An aspartate set among aromatic strand residues is the most distinctive feature of this site on the target, an isomerase from Pseudomonadota. The site also takes in a largely hydrophobic stretch of loop and helix. All structures and binding effects described here are computed, not measured.

Target sequence: MLIDPLVEFFESVSPETVSRIADLYAVDARFKDPFNDVNGVPAIEHIFRHMFTQVEAPRFVVSERIVQGDSAMLVWTFEFGVRVGKTVRPQLVNGVTHFQFNCEGKVSLHRDYWDTGEELYMKLPVLGWLLRALKRRLAA

Starting minibinder, 71 residues: FFFFFFFGEGGNAFLRHLREMTKNLFLLYKIVFPDKSDEDAEKYVEKYLKYVDKIEDSGNPELYAELFFFN

Backbone model:
């Protein structure tokens, strides 16, 4: 299935395998996440190579695959380490990627959805305090 | 998961996003704490802005990592 090579790529991604993006993605594919919205294989490769410079031992674990026609959704966890002084602190982000495939079976759209509030902003000093207070007021 | 990558290389996207959040922080504070004064809300916004300025002025990747895991 079209999703199988993508799952394998993400779960085994390394600096050496980033070049496989050119085989899996359309040359003009759109890549969108909470901070990026770019087009084209070179820009997408840059995002993945850049990731390895920012975090330790990044690893995707795909827990669910949902496929319908030329669309797919991958439910994943992204595990990584962040170096703080002499220690590496483990982190985990939960998310979903929406893929669309073109008529050649290549990815034409890659869009990551993850909760920036829960996974990022609520962890920040000052801002996180206010957002956690808001969350408490809005909770059922 | 990719938000850290731009933060380390130029810091512009993350810091720009943090500054843009100030547009609504006064209102958000008043929603969360409706009994607090406008002056209290202004003090909070000033505290946030001083914090963002400190991050931007430091240019220190380790400070950003500590902020992420301060919780």
């Amino acid at each position: 299935m079209l999703i199988d090579p993508l799952v394998e790529f993400f779960e085994s991604v390394s600096p050496e395998t980033v070049s496989r993006i050119a085989d899996l993605y359309a040359v003009d594919a759109r890549f969108k996440d909470p901070f990026n919205d770019v087009n084209g294989v070179p820009a997408i490769e840059h995002i993945f190579r850049h990731m390895f410079t920012q975090v330790e031992a990044p690893r995707f674990v795909v827990s669910e695959r949902i496929v319908q026609g030329d669309s797919a959704m991958l439910v994943w966890t992204f595990e990584f380490g962040v170096r703080v002084g002499k220690t590496v602190r483990p982190q985990l982000v939960n998310g979903v990627t929406h893929f669309q495939f073109n008529c050649e079976g290549k990815v034409s759209l890659h869009r990551d959805y993850w909760d920036t509030g829960e996974e990022l902003y609520m962890k920040l000093p000052v801002l996180g305090w206010l957002l956690r207070a808001l969350k408490r007021r809005l909770a059922a | 998961f990719f938000f850290f990558f731009f933060f380390g290389e130029g810091g512009n996207a993350f810091l720009r996003h943090l500054r843009e959040m100030t547009k609504n922080l006064f209102l958000l504070y008043k929603i969360v704490f409706p009994d607090k004064s406008d002056e209290d809300a202004e003090k909070y916004v000033e505290k946030y802005l001083k914090y963002v300025d400190k991050i931007e002025d430091s240019g220190n990747p380790e400070l950003y990592a500590e902020l992420f895991f301060f919780n």

Initially, binder Phe1 lies against that aspartate, target Asp112, along with Phe60, Trp76 and Phe78. The binder's first two helices cover the target from Tyr121 to Arg137, and its tail reaches the strands around target Val84. Each trial mutates the current lead, meaning the best binder so far, and is judged against it.

The first trial puts arginine in place of Tyr44, leucine in place of Tyr51 and asparagine in place of Phe69, and the predicted effect is strongly negative. Tyr44, in helix 2, ordinarily hydrogen-bonds to the backbone of target Val126 and rests against Trp129 and Leu130. The variant cannot be placed reliably, perhaps because three contacting rings disappear together.

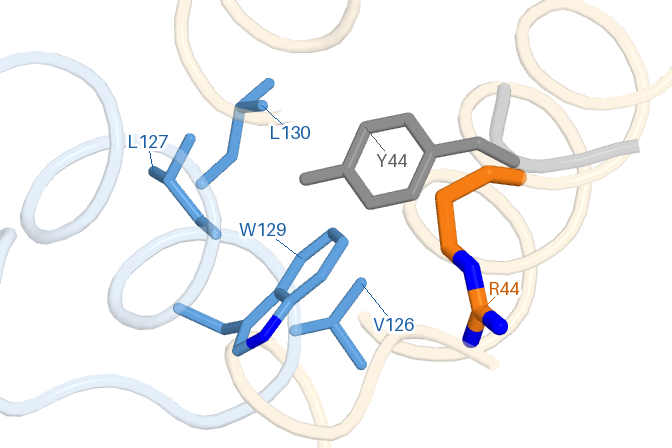
Arginine in place of Tyr44, overlaid on the earlier pose near target Val126 and Trp129, with the old side chain gray, the new one orange and target residues blue. These views use one predicted model apiece and draw its polar contacts as dashes; the text goes by what most predictions agree on, which may be fewer bonds.

With valine in place of Phe3, glutamine in place of Met21 and phenylalanine in place of Tyr44, the design comes out behind in the prediction. Its placement is uncertain. Losing the tyrosine hydroxyl may matter, as may adding polarity where Met21 meets target Tyr121 and Leu127.

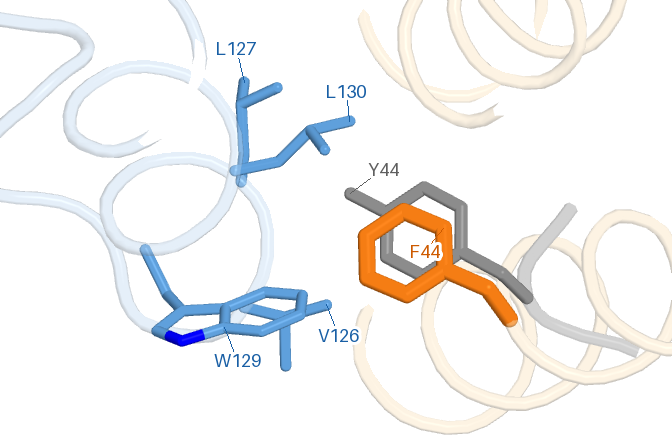
Phenylalanine in place of Tyr44, beside target Val126, Trp129 and Leu130.

Combining proline in place of Leu18, isoleucine in place of Phe69 and arginine in place of Phe70 is predicted to weaken binding. The lead's tail rings touch target Val82, Val84 and Pro125, among others, while proline could distort helix 1. No dependable model separates these explanations.

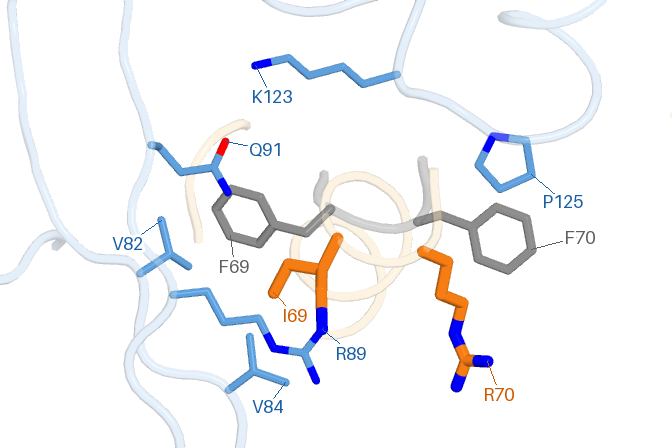
Isoleucine in place of Phe69 and arginine in place of Phe70, near target Val84, Arg89 and Pro125.

Next come asparagine in place of Phe4, methionine in place of Phe6 and glutamate in place of Leu25, a set that is inferior by the score. Leu25 only grazes target Leu127 and Leu130, but a charge beside those leucines could be costly. The new contacts are unresolved.

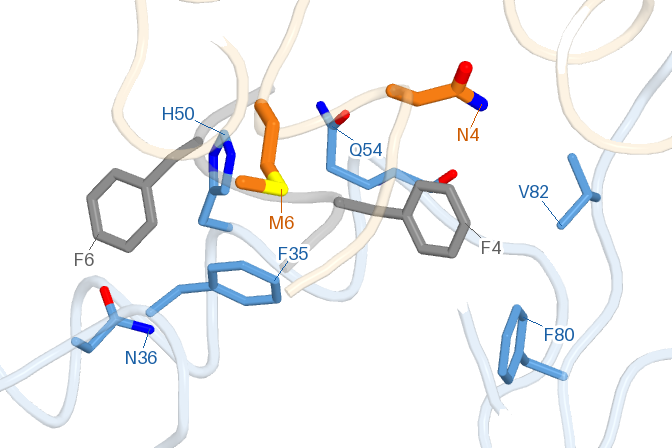
Asparagine in place of Phe4 and methionine in place of Phe6, overlaid on the earlier pose near target His50 and Gln54.

Valine in place of Phe2, leucine in place of Gly8 and serine in place of Phe69 leave the prediction about level. Val2 picks up target Met51 and Leu8 reaches target Gln54, while Ser69 merely brushes target Arg89. Binder Phe68 takes over contact with target Val82 and Gln91, so gains may offset losses. The starting design remains the lead.

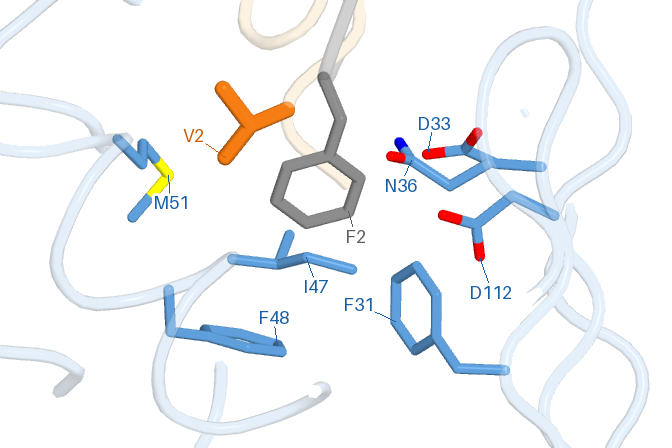
Valine in place of Phe2, with target Phe31, Ile47 and Met51.

Given valine in place of Phe1 and tyrosine in place of Phe33, the modelled interface deteriorates. Valine is probably too small to replace a ring against target Phe60, Trp76 and Phe78. However, the pose is unreliable, and Phe33's contact with target Trp129 may also be affected.

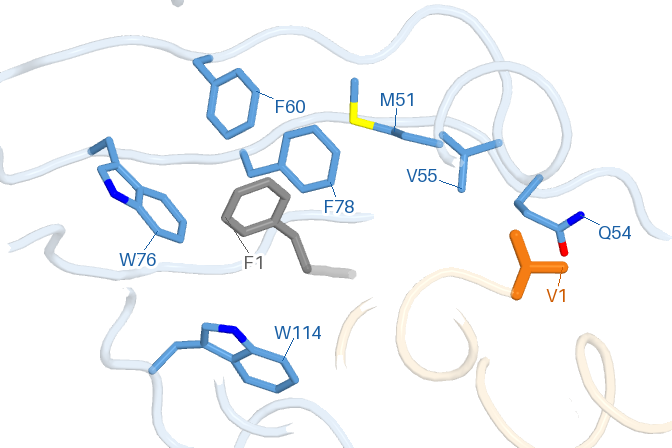
Valine in place of Phe1, overlaid on the earlier pose among target Phe60, Trp76 and Phe78.

For histidine in place of Phe2, serine in place of Gly8 and tryptophan in place of Lys47, the predicted effect is negative. Of the original residues only Lys47 makes a firm contact, with target Val126. A bulky indole might fit poorly there, though no trustworthy structure shows it.

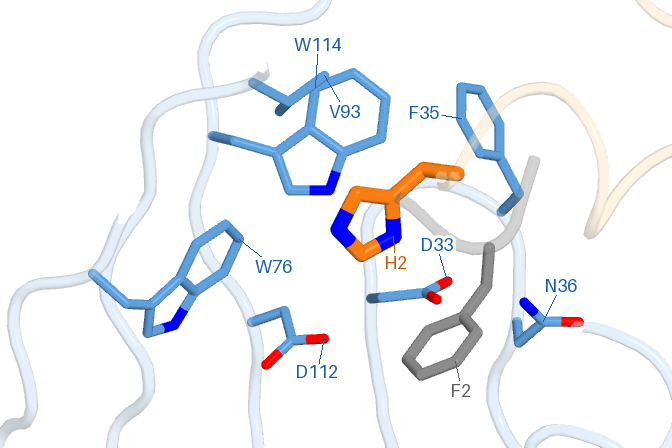
Histidine in place of Phe2, near target Asp33, Phe35 and Trp114.

Histidine in place of Phe2 returns alongside asparagine in place of Asp57, and the score is essentially unchanged. Neither new residue holds a steady contact, and only a glancing touch on target Trp114 is lost. The pair is not kept, but it suggests that histidine alone does not explain the previous result.

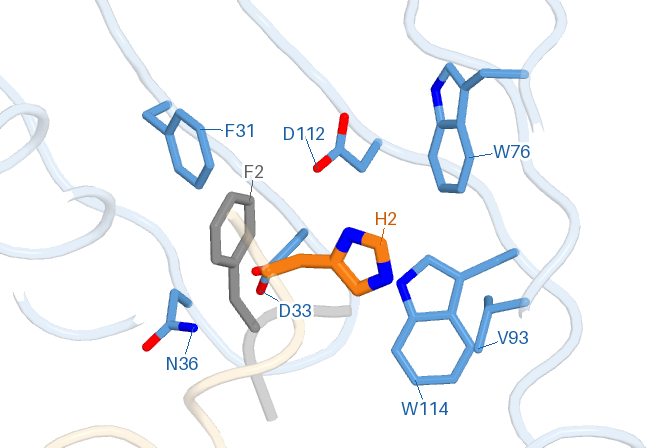
Histidine in place of Phe2, near target Phe31, Asp112 and Trp114.

A variant with leucine in place of Phe1 and phenylalanine in place of Leu28 comes out behind in the prediction. Leucine may match the target's aromatic cluster less well than a ring, or Phe28 may crowd target Leu130 and Leu134. With no settled pose, both remain guesses.

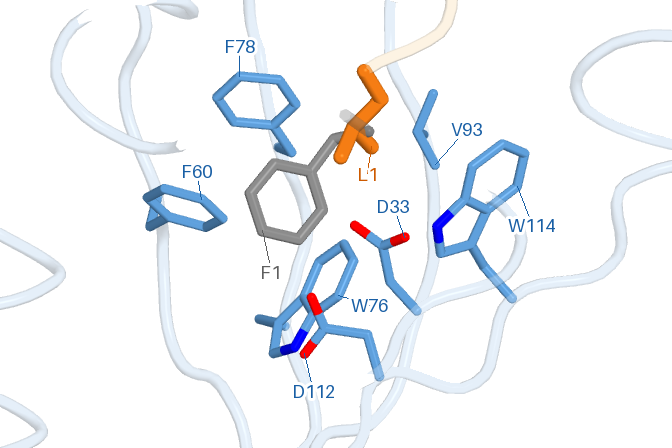
Leucine in place of Phe1, among target Phe60, Trp76 and Phe78.

Putting serine in place of Phe6 and tryptophan in place of Leu18 is predicted to weaken binding. Phe6 has no stable partner, Leu18 just skims target Leu124 and Leu127, and the variant's position is unclear, so contacts do not explain this result.

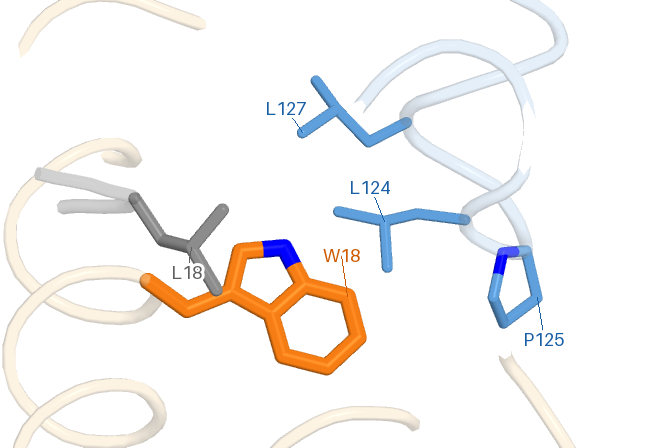
Tryptophan in place of Leu18, beside target Leu124, Pro125 and Leu127.

With proline in place of Phe2, glycine in place of Phe7 and serine in place of Gly8, the modelled interface improves. Position 2 trades its faint touch on target Trp114 for packing against Phe78, Gly7 brushes target His50, and Ser8 has no steady partner. Proline may help by restricting the N-terminal loop, although its effect is not isolated. All three mutations enter the current lead.

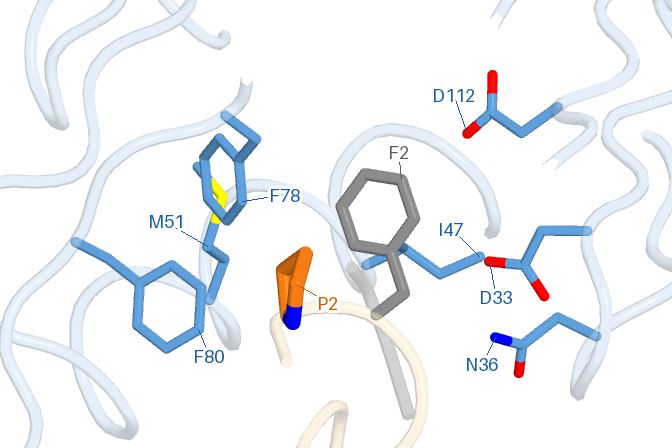
Proline in place of Phe2, with target Ile47, Met51 and Phe78.

Adding proline in place of Phe4 and methionine in place of Phe68 has a strongly positive predicted effect. Both positions keep their target partners: Phe35 and Leu120 for position 4, Leu124 for position 68. Meanwhile binder Phe1 gains packing against target Trp76, and Pro2 moves from target Phe78 to Phe31 and Ile47. A better-seated loop is a plausible reason, but either mutation could contribute, and both are carried forward.

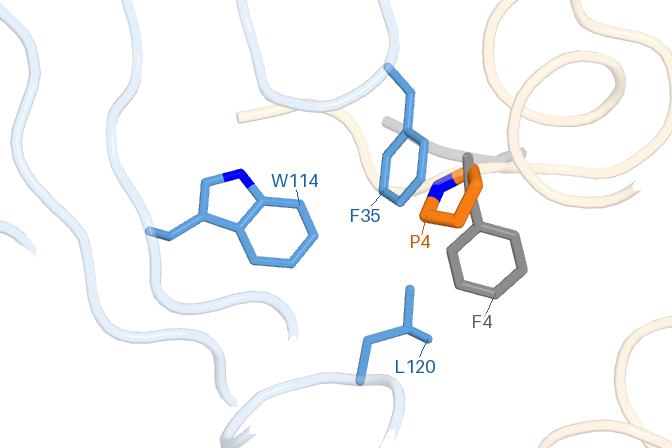
Proline in place of Phe4, with target Phe35, Trp114 and Leu120.

Isoleucine in place of Phe1, phenylalanine in place of Tyr48 and leucine in place of Glu66 give a design far inferior by the score. Ile1 keeps the backbone hydrogen bond to target Asp112 but loses the ring's packing against Phe48, Met51, Phe60, Trp76 and Phe78. Binder position 48 retains its partners, while Leu66 lets go of target Val84. The vacated aromatic pocket seems the likeliest cause.

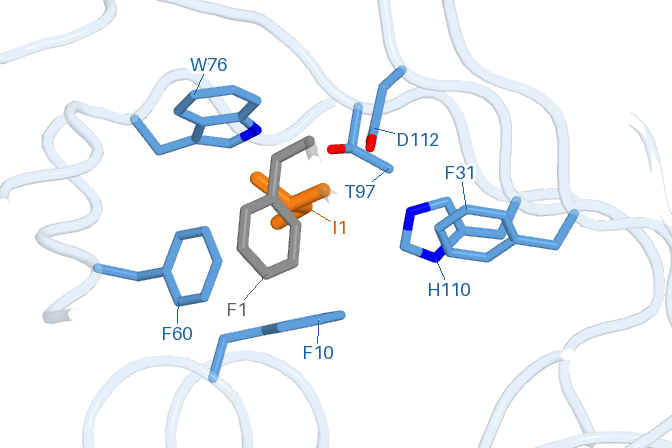
Isoleucine in place of Phe1, with target Phe60, Trp76 and Asp112.

When the lead receives histidine in place of Pro2, isoleucine in place of Phe14 and valine in place of Leu25, the modelled interface deteriorates sharply. His2 gains hydrogen bonds to target Asp33 and Asn36 but leaves Phe31. In helix 1, Phe14 spans target Phe35, Leu120, Tyr121 and Leu124, whereas Ile14 reaches only Leu120. The new polar contacts apparently cannot repay the lost packing.

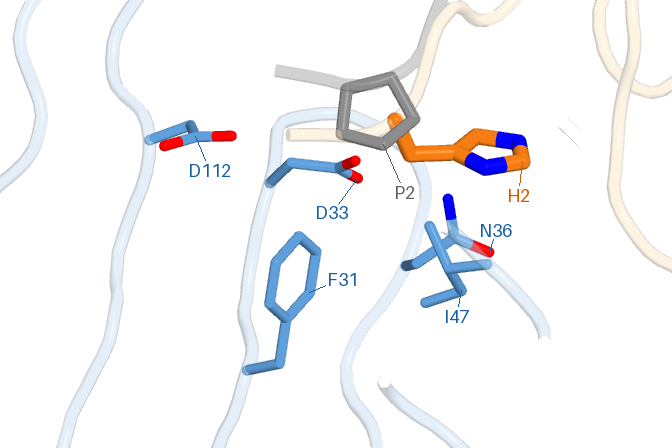
Histidine in place of Pro2, with target Phe31, Asp33 and Asn36.

Tryptophan in place of Phe14, phenylalanine in place of Leu18 and valine in place of Tyr44 come out far behind in the prediction. Two residues touching target Tyr121 grow larger, and the hydroxyl that bonds to target Val126 disappears. Crowding and lost anchoring are both possible, but no convincing pose emerges.

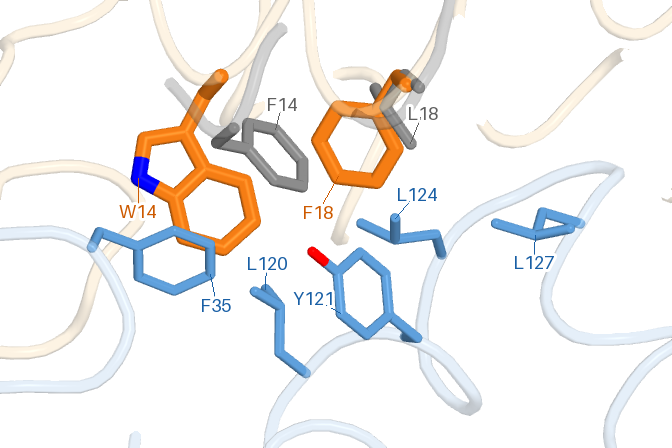
Tryptophan in place of Phe14 and phenylalanine in place of Leu18, overlaid on the earlier pose near target Phe35, Tyr121 and Leu124.

The next trial uses aspartate in place of Glu62, glutamine in place of Glu66 and leucine in place of Phe70, with a negative predicted effect. Asp62 loses glutamate's hydrogen bond to the backbone of target Gly85, perhaps for lack of reach, and positions 66 and 70 both release target Val84. Binder Phe1 also gains backbone hydrogen bonds while leaving target Trp76 and Phe78, so the cause need not be local.

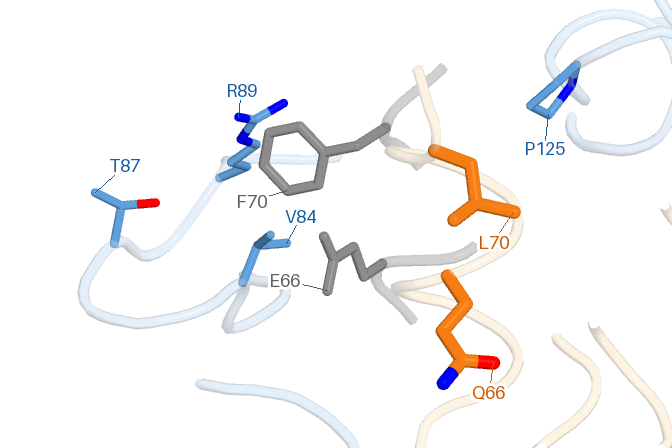
Leucine in place of Phe70 and glutamine in place of Glu66, near target Val84, Arg89 and Pro125.

Together, threonine in place of Pro2, phenylalanine in place of Leu18 and aspartate in place of Phe69 are predicted to weaken binding greatly. The variant's contacts cannot be assigned with confidence. Threonine may loosen the loop at target Phe31 and Ile47, and aspartate seems a poor substitute for a ring lying against target Val82 and Gln91.

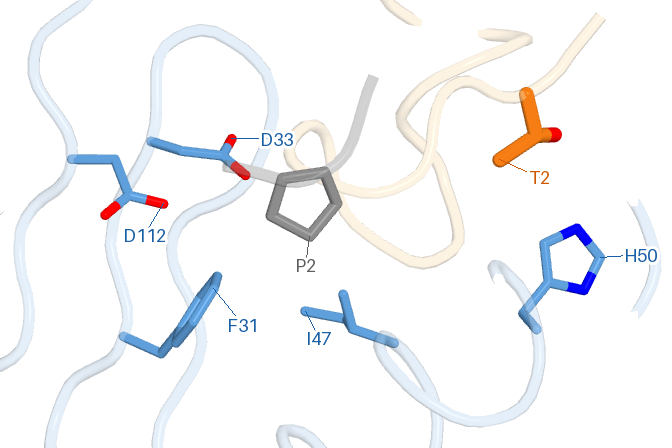
Threonine in place of Pro2, overlaid on the earlier pose near target Phe31, Asp33 and Ile47.

With isoleucine in place of Leu28, glutamate in place of Leu63 and alanine in place of Phe70, the design comes out ahead in the prediction. Ile28 keeps target Leu130 and Leu134, Glu63 has no steady partner, and Ala70 gives up packing against target Val84 and Arg89. These contacts do not explain the gain, though elsewhere binder Phe1 adds target Phe80 and binder Met21 regains target Tyr121. This becomes the current lead.

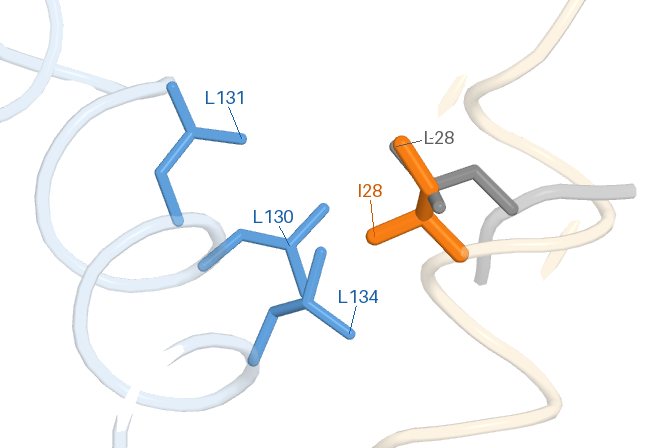
Isoleucine in place of Leu28, beside target Leu130, Leu131 and Leu134.

Phenylalanine in place of Tyr29, lysine in place of Ala65 and lysine in place of Met68 make the design far inferior by the score. Lys68 loses methionine's contact with target Leu124, the binder shifts, and its Phe1 no longer hydrogen-bonds to target Asp112. Charges on this face of helix 3 probably suit the hydrophobic surface poorly, although neither lysine is tested alone.

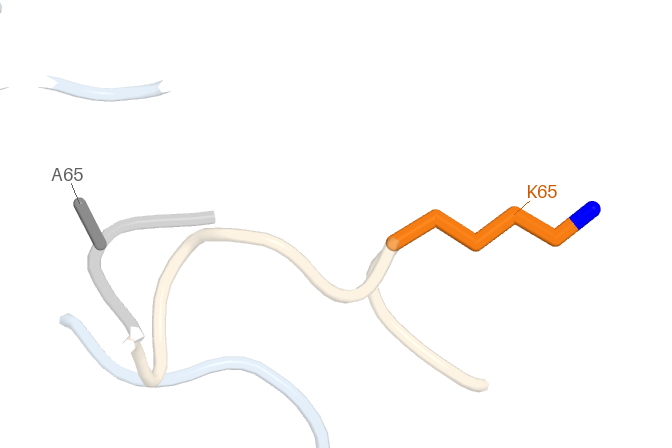
Lysine in place of Ala65, with the old binder overlaid on the new pose and no target residue near enough to draw.

The best design overall is the lead carrying Pro2, Pro4, Gly7, Ser8, Ile28, Glu63, Met68 and Ala70, which is far ahead of the start in the prediction and has a confidently modelled interface.

Final sequence: FPFPFFGSEGGNAFLRHLREMTKNLFLIYKIVFPDKSDEDAEKYVEKYLKYVDKIEDSGNPEEYAELMFAN

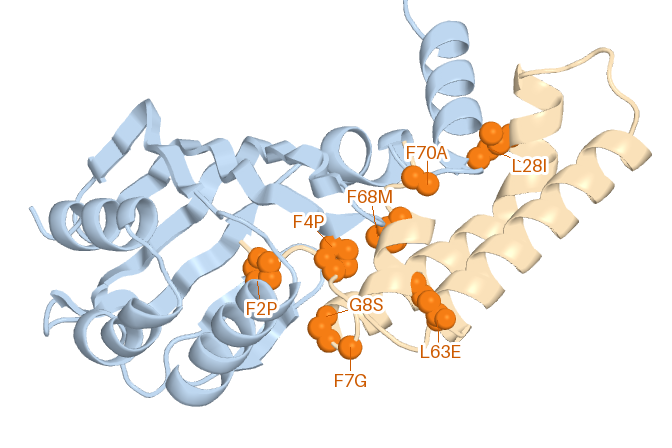
The whole final complex, with the target pale blue, the binder pale orange and side chains that differ from the start as orange spheres.

The predictions favor an aromatic ring at binder position 1, nestled against target Trp76, Phe78, Phe80, Val93 and Trp114, with a backbone hydrogen bond to Asp112. Behind it they favor prolines at positions 2 and 4, the first against target Phe31 and Ile47, the second against Phe35 and Leu120.

Along the helices, the preference is for hydrophobic coverage with a few polar anchors. Binder Phe14 bridges target Phe35 and the surface around Tyr121, while Met21, Ile28 and Val32 follow the target's leucine-rich helix. Binder Tyr44 supplies both a ring and a hydrogen bond to the backbone of target Val126, with binder Tyr48 and Tyr51 alongside. Near the tail, the favored design has nonpolar Met68 on target Leu124 and Phe69 on target Val82.

The predictions disfavor sets of mutations that put aliphatic residues at position 1, replace Phe14 or Tyr44, enlarge Leu18, or bring charge to positions 25, 68 or 69. Phenylalanine appears dispensable at positions 2, 4, 7, 68 and 70, given suitable replacements. Because every trial changes several residues, each of these single-position preferences remains an inference.